Side-chain swaps in a minibinder against a peptidase M15C domain

The target is a peptidase M15C domain-containing protein from Campylobacterota.

Target sequence: MIKPLFIFFFIFTSIVNANPFKISPITKQIQKRMLDGNSFKKGCPIPLKDLRYLSIKHLGFDGKDKIGELIVHKNIAENTLKIFDELYTIKYPIYKMKLVSDYKADDWVSIEDNNTSAFNCRAITGKKNKWSKHAYGKAIDINPIENPYISKKGHISHKNSLKYRTRKHKIKTLKDKAVLLKNDKAVKIFENYGWKWGGDWITIKDYQHFEYKIKGI

Starting minibinder sequence: SEAINELAAAMFNSHPIIRHAVFQDPEEKERLKRRLEEASQRPGGERALFYLHRFEEAEDAMRASGDTSDARASMSPEQLAEYRAYLEALRRQ

Backbone model:
């Protein structure tokens, strides 16, 4: 009488790559997200082969580690990773970091959700035939609720940003650390890597906005 | 209305030449502006107000540029078709 053989079935679980600072080309899956969400379209100034997908570890407003996503130009992908590594080291908190395609590339909706974002194939507001630095993969918007765009006439569009018109730290919460001020370590990190801050602009203030300025990239 | 917000977002996310052509059409420019003004005054009108301010910045920038070149003359056939479809959608609002 032969005893039944117990076949031990191992469910082979894939080890998810835990590398929180990863650069990859734009895969077909990411391309589909960008097209479906209107962040990329025919006629954009940068082809997909010159963009890079970044996986980034960041501190959340709840004090927990999160994994975020950005798309930037290939020539600044390493530069961008170094910036976010340093931001994490100094415990600069980021609320959320998702591709703008998740918001159908609607800036109002992305900002309302306090989304940190980069690539978006769109024009500069108010300029004919000019693409945004975001369309070149050379701009990043950080914690837009805490760091509002303020128009020439002093307008702030999002109600939750109104209290951030006054630019100072209250030094009580991680959320307060998300406010970007001129001499903060977070702003200095971007500047040390060749980026310019929209908070230094004269006629408008775009406190969320950083754009890469080194010639030739 | 949500429809006008979608049309404003679509214009600002379109190719710059299409957006420029909308601003060169006085009737359609004023239609979009009026609808955004109306929507911005309703409860929950913050999204429309956002796009209204973007619209006003674009008006000011175009006025300051002094550029009178016809954007439609520089469009590809595909861009012209996209522009005309946008105008038809706007007229329904």
């Amino acid at each position: 009488m032969i005893k039944p053989l117990f076949i031990f079935f191992f469910i082979f679980t894939s080890i998810v790559n835990a590398n929180p600072f990863k650069i990859s080309p734009i895969t077909k899956q990411i391309q589909k997200r960008m097209l479906d969400g209107n962040s990329f379209k025919k006629g954009c100034p940068i082809p997909l082969k010159d963009l890079r997908y970044l996986s980034i570890k960041h501190l959340g407003f709840d004090g927990k580690d999160k994994i975020g996503e950005l798309i930037v130009h290939k020539n600044i992908a390493e530069n961008t990773l170094k910036i976010f590594d340093e931001l994490y080291t100094i415990k600069y908190p980021i609320y959320k970091m998702k591709l703008v395609s998740d918001y159908k590339a609607d800036d109002w909706v992305s900002i309302e959700d306090n989304n940190t974002s980069a690539f978006n194939c769109r024009a500069i507001t108010g300029k004919k035939n000019k693409w945004s630095k975001h369309a070149y993969g050379k701009a990043i918007d950080i914690n837009p609720i805490e760091n509002p765009y303020i128009s020439k006439k002093g307008h702030i569009s999002h109600k939750n940003s109104l209290k951030y018109r006054t630019r100072k730290h209250k030094i009580k919460t991680l959320k307060d650390k998300a406010v970007l001020l001129k001499n903060d370590k977070a702003v200095k990190i971007f500047e040390n890597y060749g980026w310019k801050w929209g908070g230094d602009w004269i006629t408008i203030k775009d406190y969320q906005h950083f754009e890469y300025k080194i010639k030739g990239i | 209305s949500e429809a006008i917000n979608e049309l404003a977002a679509a214009m600002f996310n379109s190719h710059p030449i299409i957006r420029h052509a909308v601003f060169q059409d006085p009737e359609e420019k004023e239609r979009l502006k009026r609808r955004l003004e109306e929507a911005s005054q309703r409860p929950g009108g913050e999204r429309a107000l956002f796009y209204l301010h973007r619209f006003e910045e674009a008006e000011d920038a175009m006025r300051a540029s002094g550029d009178t070149s016809d954007a439609r003359a520089s469009m590809s056939p595909e861009q012209l078709a996209e522009y005309r479809a946008y105008l038809e959608a706007l007229r329904r609002q």

Nothing here rests on a binding experiment; every structure and outcome is a computed prediction.

The first variant swaps Ala9 to Asn and Phe12 to Trp in helix 1 of the binder. It outperforms the starting design in silico. Ala9 only grazes target Asp106, whereas Asn9 rests against it and hydrogen bonds to the backbone of target Lys104. Phe12 makes little contact, while the larger Trp12 lies against target Thr125 and forms a main-chain hydrogen bond with target Ala123. Either swap could supply the gain, and this variant becomes the working design.

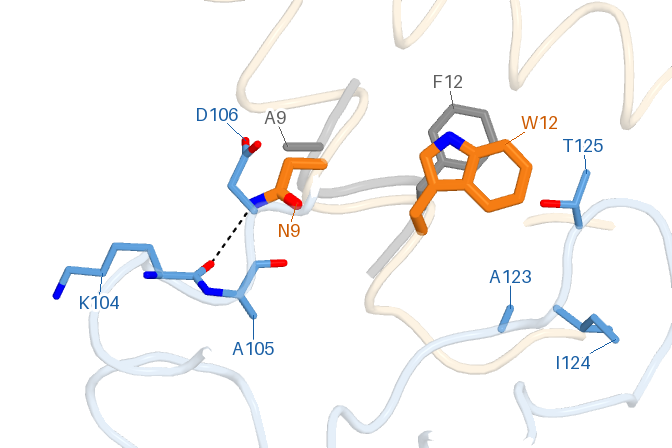
Phe12 to Trp and Ala9 to Asn near target Lys104, Asp106, Ala123 and Thr125, with old side chains gray, new ones orange and target residues blue. Only one of the repeated predictions is pictured each time, with dashes for its possible hydrogen bonds; the discussion ignores those that don't recur across predictions.

Swapping Glu46 to Ala and Arg47 to Gln in helix 4 is predicted to destabilize the complex greatly. In the working design both positions lean on target Trp108, and Arg47 also touches target Val109 and forms a salt bridge with target Asp106. The variant has no reliable placement on the target, so lost packing and lost charge pairing are only possible causes.

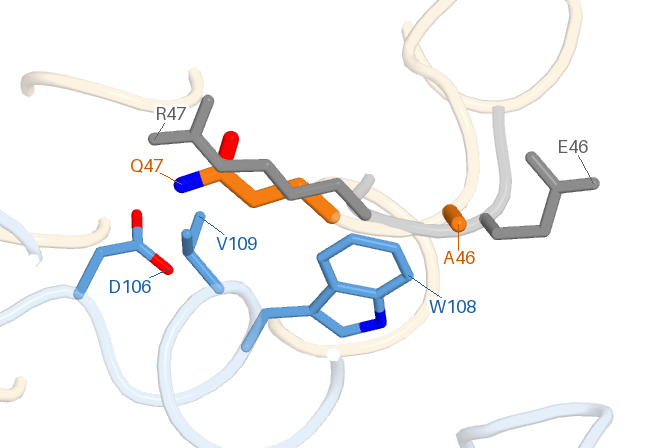
Arg47 to Gln and Glu46 to Ala, overlaid on the earlier pose beside target Asp106, Trp108 and Val109.

Another variant combines Glu46 to Ala and Ala58 to Tyr in helix 4 with Glu78 to Asp in helix 5. It underperforms the working design by a wide margin in silico, and its position is uncertain. Beforehand, Ala58 just brushes target Thr125 and Gly126, and Glu78 has no consistent partner. Only Glu46 has a firm contact to lose, although a bulky tyrosine might also crowd the interface.

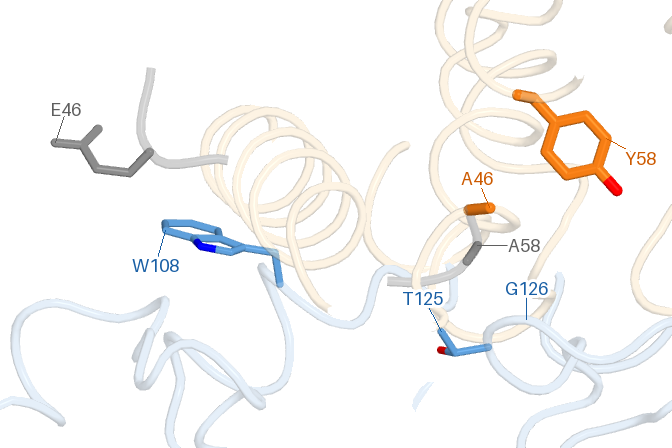
Glu46 to Ala and Ala58 to Tyr, superimposed on the earlier pose near target Trp108, Thr125 and Gly126.

With just Glu46 to Ala and Ala58 to Tyr, the predicted destabilization is again large. No dependable arrangement emerges even with Glu78 intact, so these two swaps suffice for the loss. Suspicion falls on alanine at 46, which may be too short to reach target Trp108.

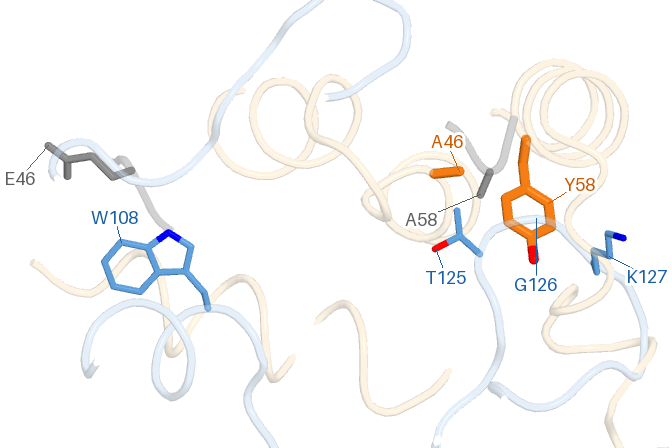
Glu46 to Ala and Ala58 to Tyr on the earlier pose, with target Trp108 and Thr125 through Lys127.

Pro16 to Tyr in helix 2, paired with Arg54 to Phe in helix 4, underperforms severely in silico. Pro16 nestles among target Ala123, Asn129, Lys130 and Trp131, while Arg54 only skims target Thr125. A niche that suits proline's compact ring may have no room for tyrosine, but the variant's placement is too uncertain to show this.

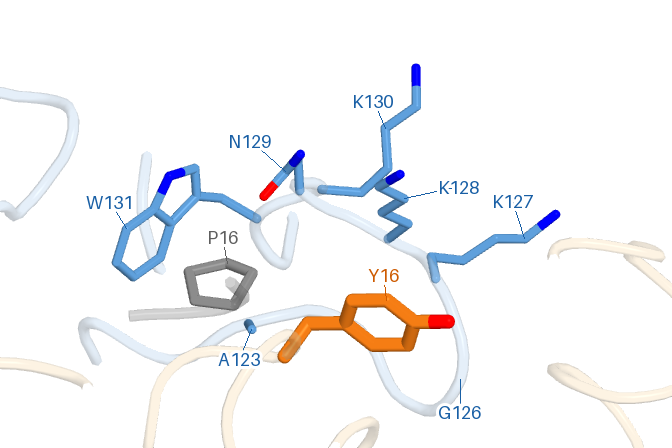
Pro16 to Tyr among target Ala123 and Gly126 through Trp131.

The next swaps are Ile17 to Leu in helix 2, and Glu46 to Ser and Phe50 to Leu in helix 4. Together they are predicted to destabilize the complex strongly, leaving no well-defined pose. Ile17 scarcely meets target Asn129, but Phe50 sits against target Asp107, Trp108, Ser157 and His158. Leucine lacks its broad aromatic face, and serine shortens position 46, so the binder may lose much of its hold around target Trp108.

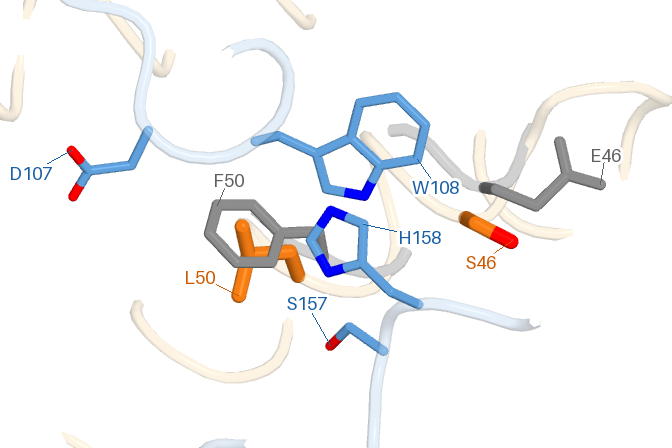
Phe50 to Leu and Glu46 to Ser beside target Asp107, Trp108, Ser157 and His158.

Swapping Arg47 to Gln and Leu49 to Lys in helix 4 is predicted to stabilize the complex. Gln47 trades the salt bridge with target Asp106 for a hydrogen bond and stays against target Trp108, so a neutral amide can serve here. Lys49, like leucine, only grazes target His155. Elsewhere, binder Arg54 gains contact with target Asp107, and binder Trp12 eases off target Thr125. These shifts do not clearly explain the gain. Both swaps enter the working design.

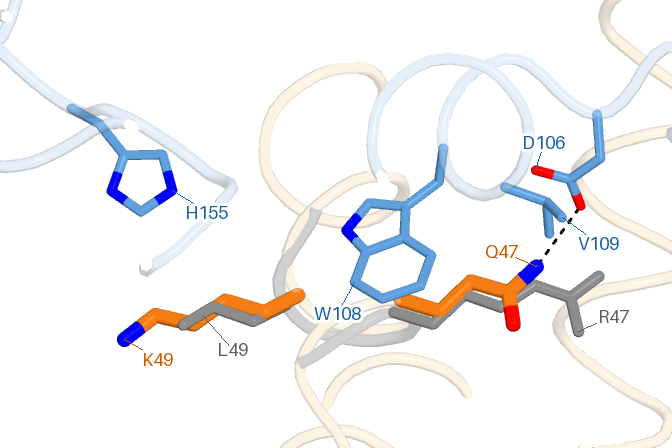
Arg47 to Gln and Leu49 to Lys with target Asp106, Trp108, Val109 and His155.

A variant bearing Trp12 to Leu and Glu46 to Tyr greatly underperforms in silico and cannot be placed reliably. In the present working design, Glu46 touches target Trp108 and forms a salt bridge with target Lys159, a pairing that neutral tyrosine cannot make. Leucine at 12 could keep the main-chain bond to target Ala123, though it offers less surface for packing.

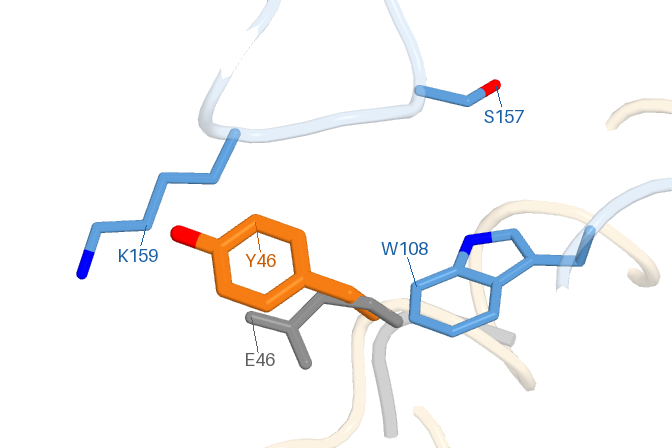
Glu46 to Tyr near target Trp108, Ser157 and Lys159.

When Arg19 to His in helix 2 accompanies Glu46 to Trp, the prediction is a sharply destabilized complex with no settled geometry. Arg19 hydrogen bonds to the backbone of target Ile124 and Lys127, which the shorter histidine may not reach. Tryptophan at 46 adds bulk and removes the charge that pairs with target Lys159. Either change could be responsible.

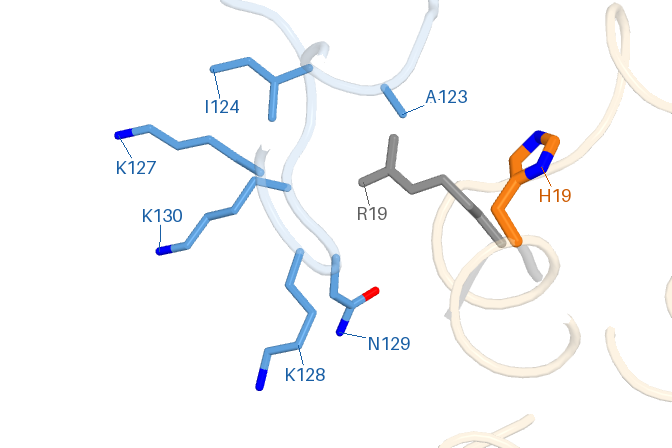
Arg19 to His, overlaid on the earlier pose by target Ala123, Ile124 and Lys127 through Lys130.

Another variant combines His15 to Asn, in the loop before helix 2, with Ala58 to Tyr and Glu78 to Asp. It outperforms the working design in silico. Where alanine hardly reaches the target, Tyr58 lies along target Lys127 and Lys128, whose long hydrocarbon stems suit an aromatic ring. Asn15 preserves the contact with target Trp131, and Asp78 the salt bridge that Glu78 by now makes with target Lys42. Binder Arg19 gains a hydrogen bond to the backbone of target Thr125, and binder His20 one to target Asn129.

All three swaps are carried forward, with the credit undivided. Every companion of Glu46 to Ala has now appeared in an improved design, which implicates that alanine in the earlier losses, although the backgrounds differ.

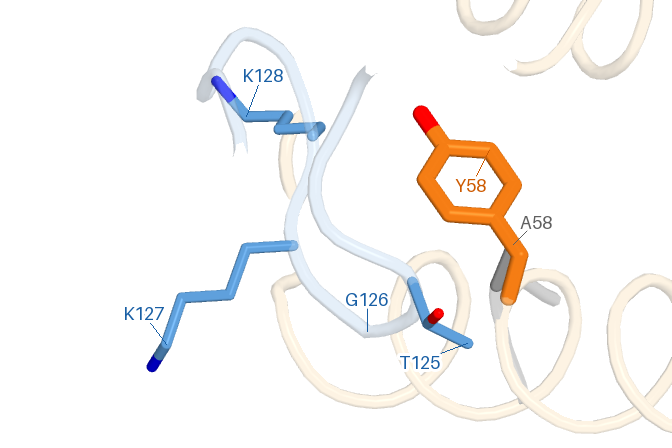
Ala58 to Tyr beside target Thr125, Gly126, Lys127 and Lys128.

Within helix 4, Glu46 to Arg, Gln47 to Lys and Tyr51 to His are together predicted to destabilize the complex. Arg46 still touches target Lys159 but loses the salt bridge and the contact with target Trp108. Lys47 forms a salt bridge with target Asp106, while His51 gives up tyrosine's hydrogen bond and packing there. Binder Asn9, Arg19 and His20 also shed hydrogen bonds. The pose survives, so an acid at 46 seems preferred rather than indispensable.

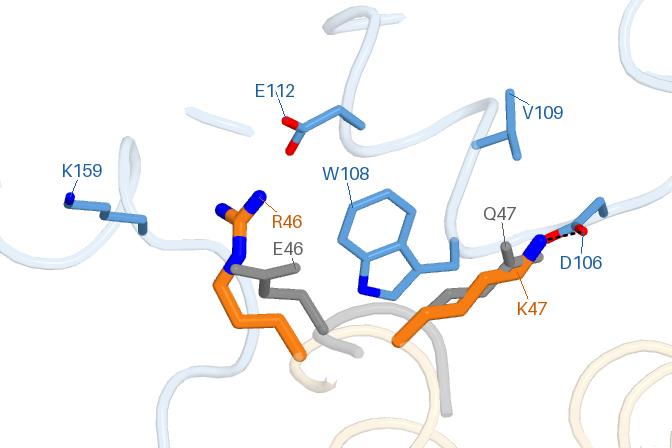
Glu46 to Arg and Gln47 to Lys with target Asp106, Trp108, Glu112 and Lys159.

Gln47 to Asn, Phe50 to Leu and Asp60 to Glu, also in helix 4, give a variant that underperforms heavily in silico and has no trustworthy pose. Asp60 is peripheral, just brushing target Lys153. Asparagine at 47 may fall short of target Asp106, and the loss of the Phe50 ring again accompanies a large decline, though neither effect is isolated.

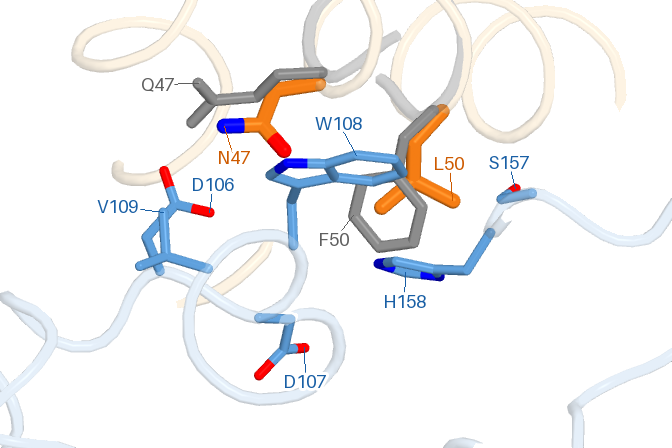
Phe50 to Leu and Gln47 to Asn on the earlier pose, near target Asp106 through Val109, Ser157 and His158.

Swapping Asn13 to Ser in helix 1 and Glu57 to Arg in helix 4 is predicted to destabilize the complex greatly. Asn13 hydrogen bonds to the backbone of target Ala105 and, through its own backbone, to target Lys41; Glu57 hydrogen bonds to target Tyr149. The variant is modelled in a different pose, with Ser13 near target Ala18 and Pro20 and Arg57 paired with target Asp85. The original polar contacts probably help specify where the binder sits.

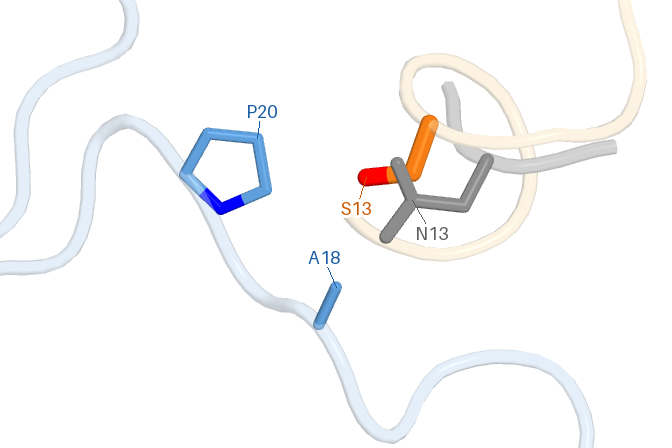
Asn13 to Ser near target Ala18 and Pro20, with the old binder superimposed on the new pose.

With Asn15 to Tyr and Tyr51 to Trp, the binder underperforms by a large margin in silico. Tyr15 keeps the contact with target Trp131, reaches target Gly43 and hydrogen bonds to the backbone of target Lys42. Trp51, however, lacks tyrosine's hydroxyl and all but leaves target Asp106, and binder Arg19 loses its bond to target Thr125. The added contacts apparently cannot offset those lost.

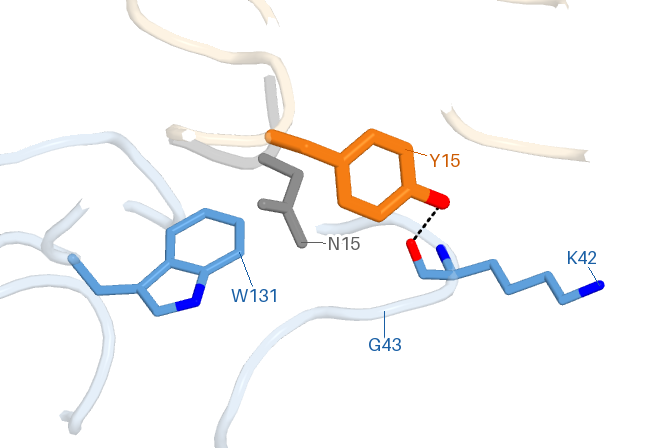
Asn15 to Tyr with target Lys42, Gly43 and Trp131.

The next variant carries Trp12 to Tyr, Tyr51 to Phe and Glu57 to Asp. These swaps are predicted to destabilize the complex. Tyr12 keeps the main-chain bond and adds hydrogen bonds to target Arg122 and Thr125. Yet Phe51 has no hydroxyl for target Asp106, and the shorter Asp57 no longer bonds to target Tyr149. Binder Ser65 gains contact with target Lys128 as binder His20 loses it. The missing bonds at 51 and 57 plausibly outweigh the gains.

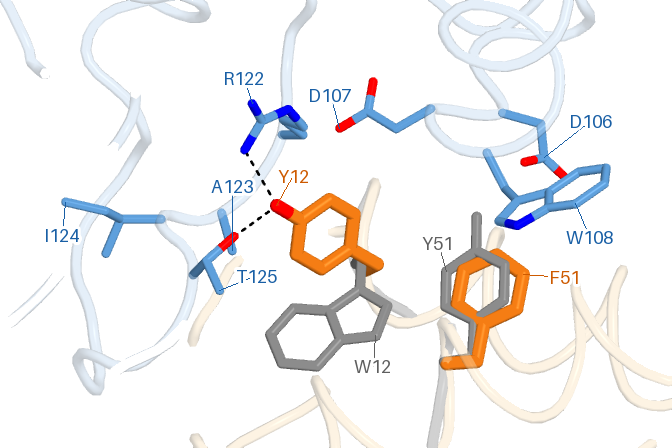
Trp12 to Tyr and Tyr51 to Phe near target Asp106 through Trp108 and Arg122 through Thr125.

Phe50 to Asn together with Asp60 to Tyr underperforms drastically in silico, and the binder's location becomes uncertain. A small polar amide is probably a poor substitute for the ring between target Trp108 and His158. Since Asp60 makes so little contact, position 50 is the likelier cause, although the new tyrosine may contribute.

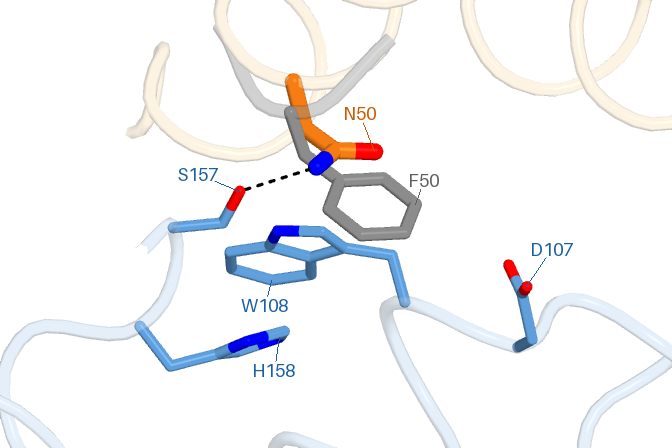
Phe50 to Asn among target Asp107, Trp108, Ser157 and His158.

For Arg19 to Asp with Asp78 to Glu, the prediction is a destabilized complex. Aspartate is short and cannot donate arginine's hydrogen bonds to the backbone of target Ile124, Thr125 and Lys127; it merely grazes target Ala123. Glu78 makes no lasting salt bridge with target Lys42, and binder His20 and Tyr58 lose contacts too. Because earlier working designs tolerate Glu78, position 19 seems the larger factor.

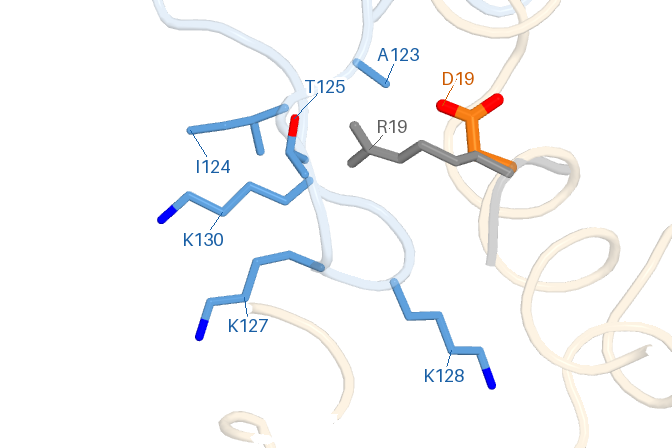
Arg19 to Asp beside target Ala123, Ile124, Thr125 and Lys127.

A variant with Ile17 to Thr and Arg54 to Lys underperforms the working design in silico. Position 17 scarcely touches target Asn129 with either side chain. Arg54 lies against target Thr125 and forms a salt bridge with target Asp107. Lys54 hydrogen bonds to that threonine but loses the aspartate while remaining near target Arg122, so it may bear the repulsion without the compensating attraction.

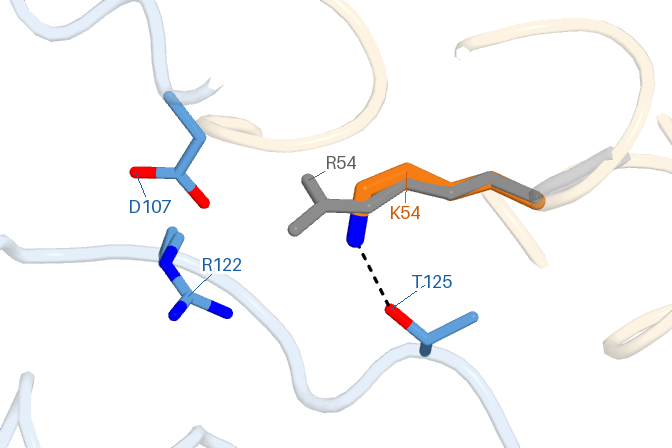
Arg54 to Lys with target Asp107, Arg122 and Thr125.

The best design overall carries Ala9 to Asn, Phe12 to Trp, His15 to Asn, Arg47 to Gln, Leu49 to Lys, Ala58 to Tyr and Glu78 to Asp. It far outperforms the starting design in silico, and its interface is predicted with confidence.

Final sequence: SEAINELANAMWNSNPIIRHAVFQDPEEKERLKRRLEEASQRPGGEQAKFYLHRFEEYEDAMRASGDTSDARASMSPDQLAEYRAYLEALRRQ

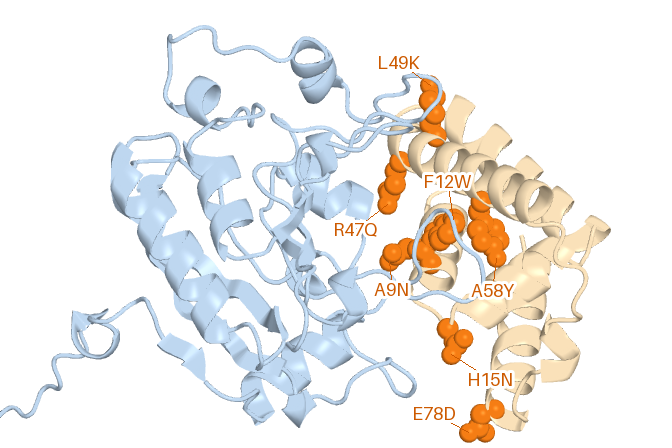
The whole final complex, with the target pale blue, the binder pale orange and side chains that differ from the start as orange spheres.

The predictions favor a binder that covers the patch around target Trp108 and surrounds it with well-matched polar contacts, although each preference is inferred from swaps made in groups. On helix 4, they favor the aromatic ring of Phe50 and the acid of Glu46, which pairs with target Lys159. Hydrogen-bond donors at Gln47 and Tyr51 suit target Asp106, Arg54 complements target Asp107, and Glu57 has the length to reach target Tyr149. Tyr58 supplies a ring for target Lys127 and Lys128. Binder His53 and Asp67 engage target His155 and Lys128, respectively, but are untested.

On helices 1 and 2, the predictions favor side chains that bond to the target's backbone: amides at 9 and 13 and a long arginine at 19. A large aromatic at 12 and a compact proline at 16 provide packing. They disfavor variants with a small or aromatic residue at 46, no ring at 50, no tyrosine hydroxyl at 51, extra bulk at 16, or shortened or charge-reversed partners at 13, 19, 54 and 57, even when new contacts appear elsewhere.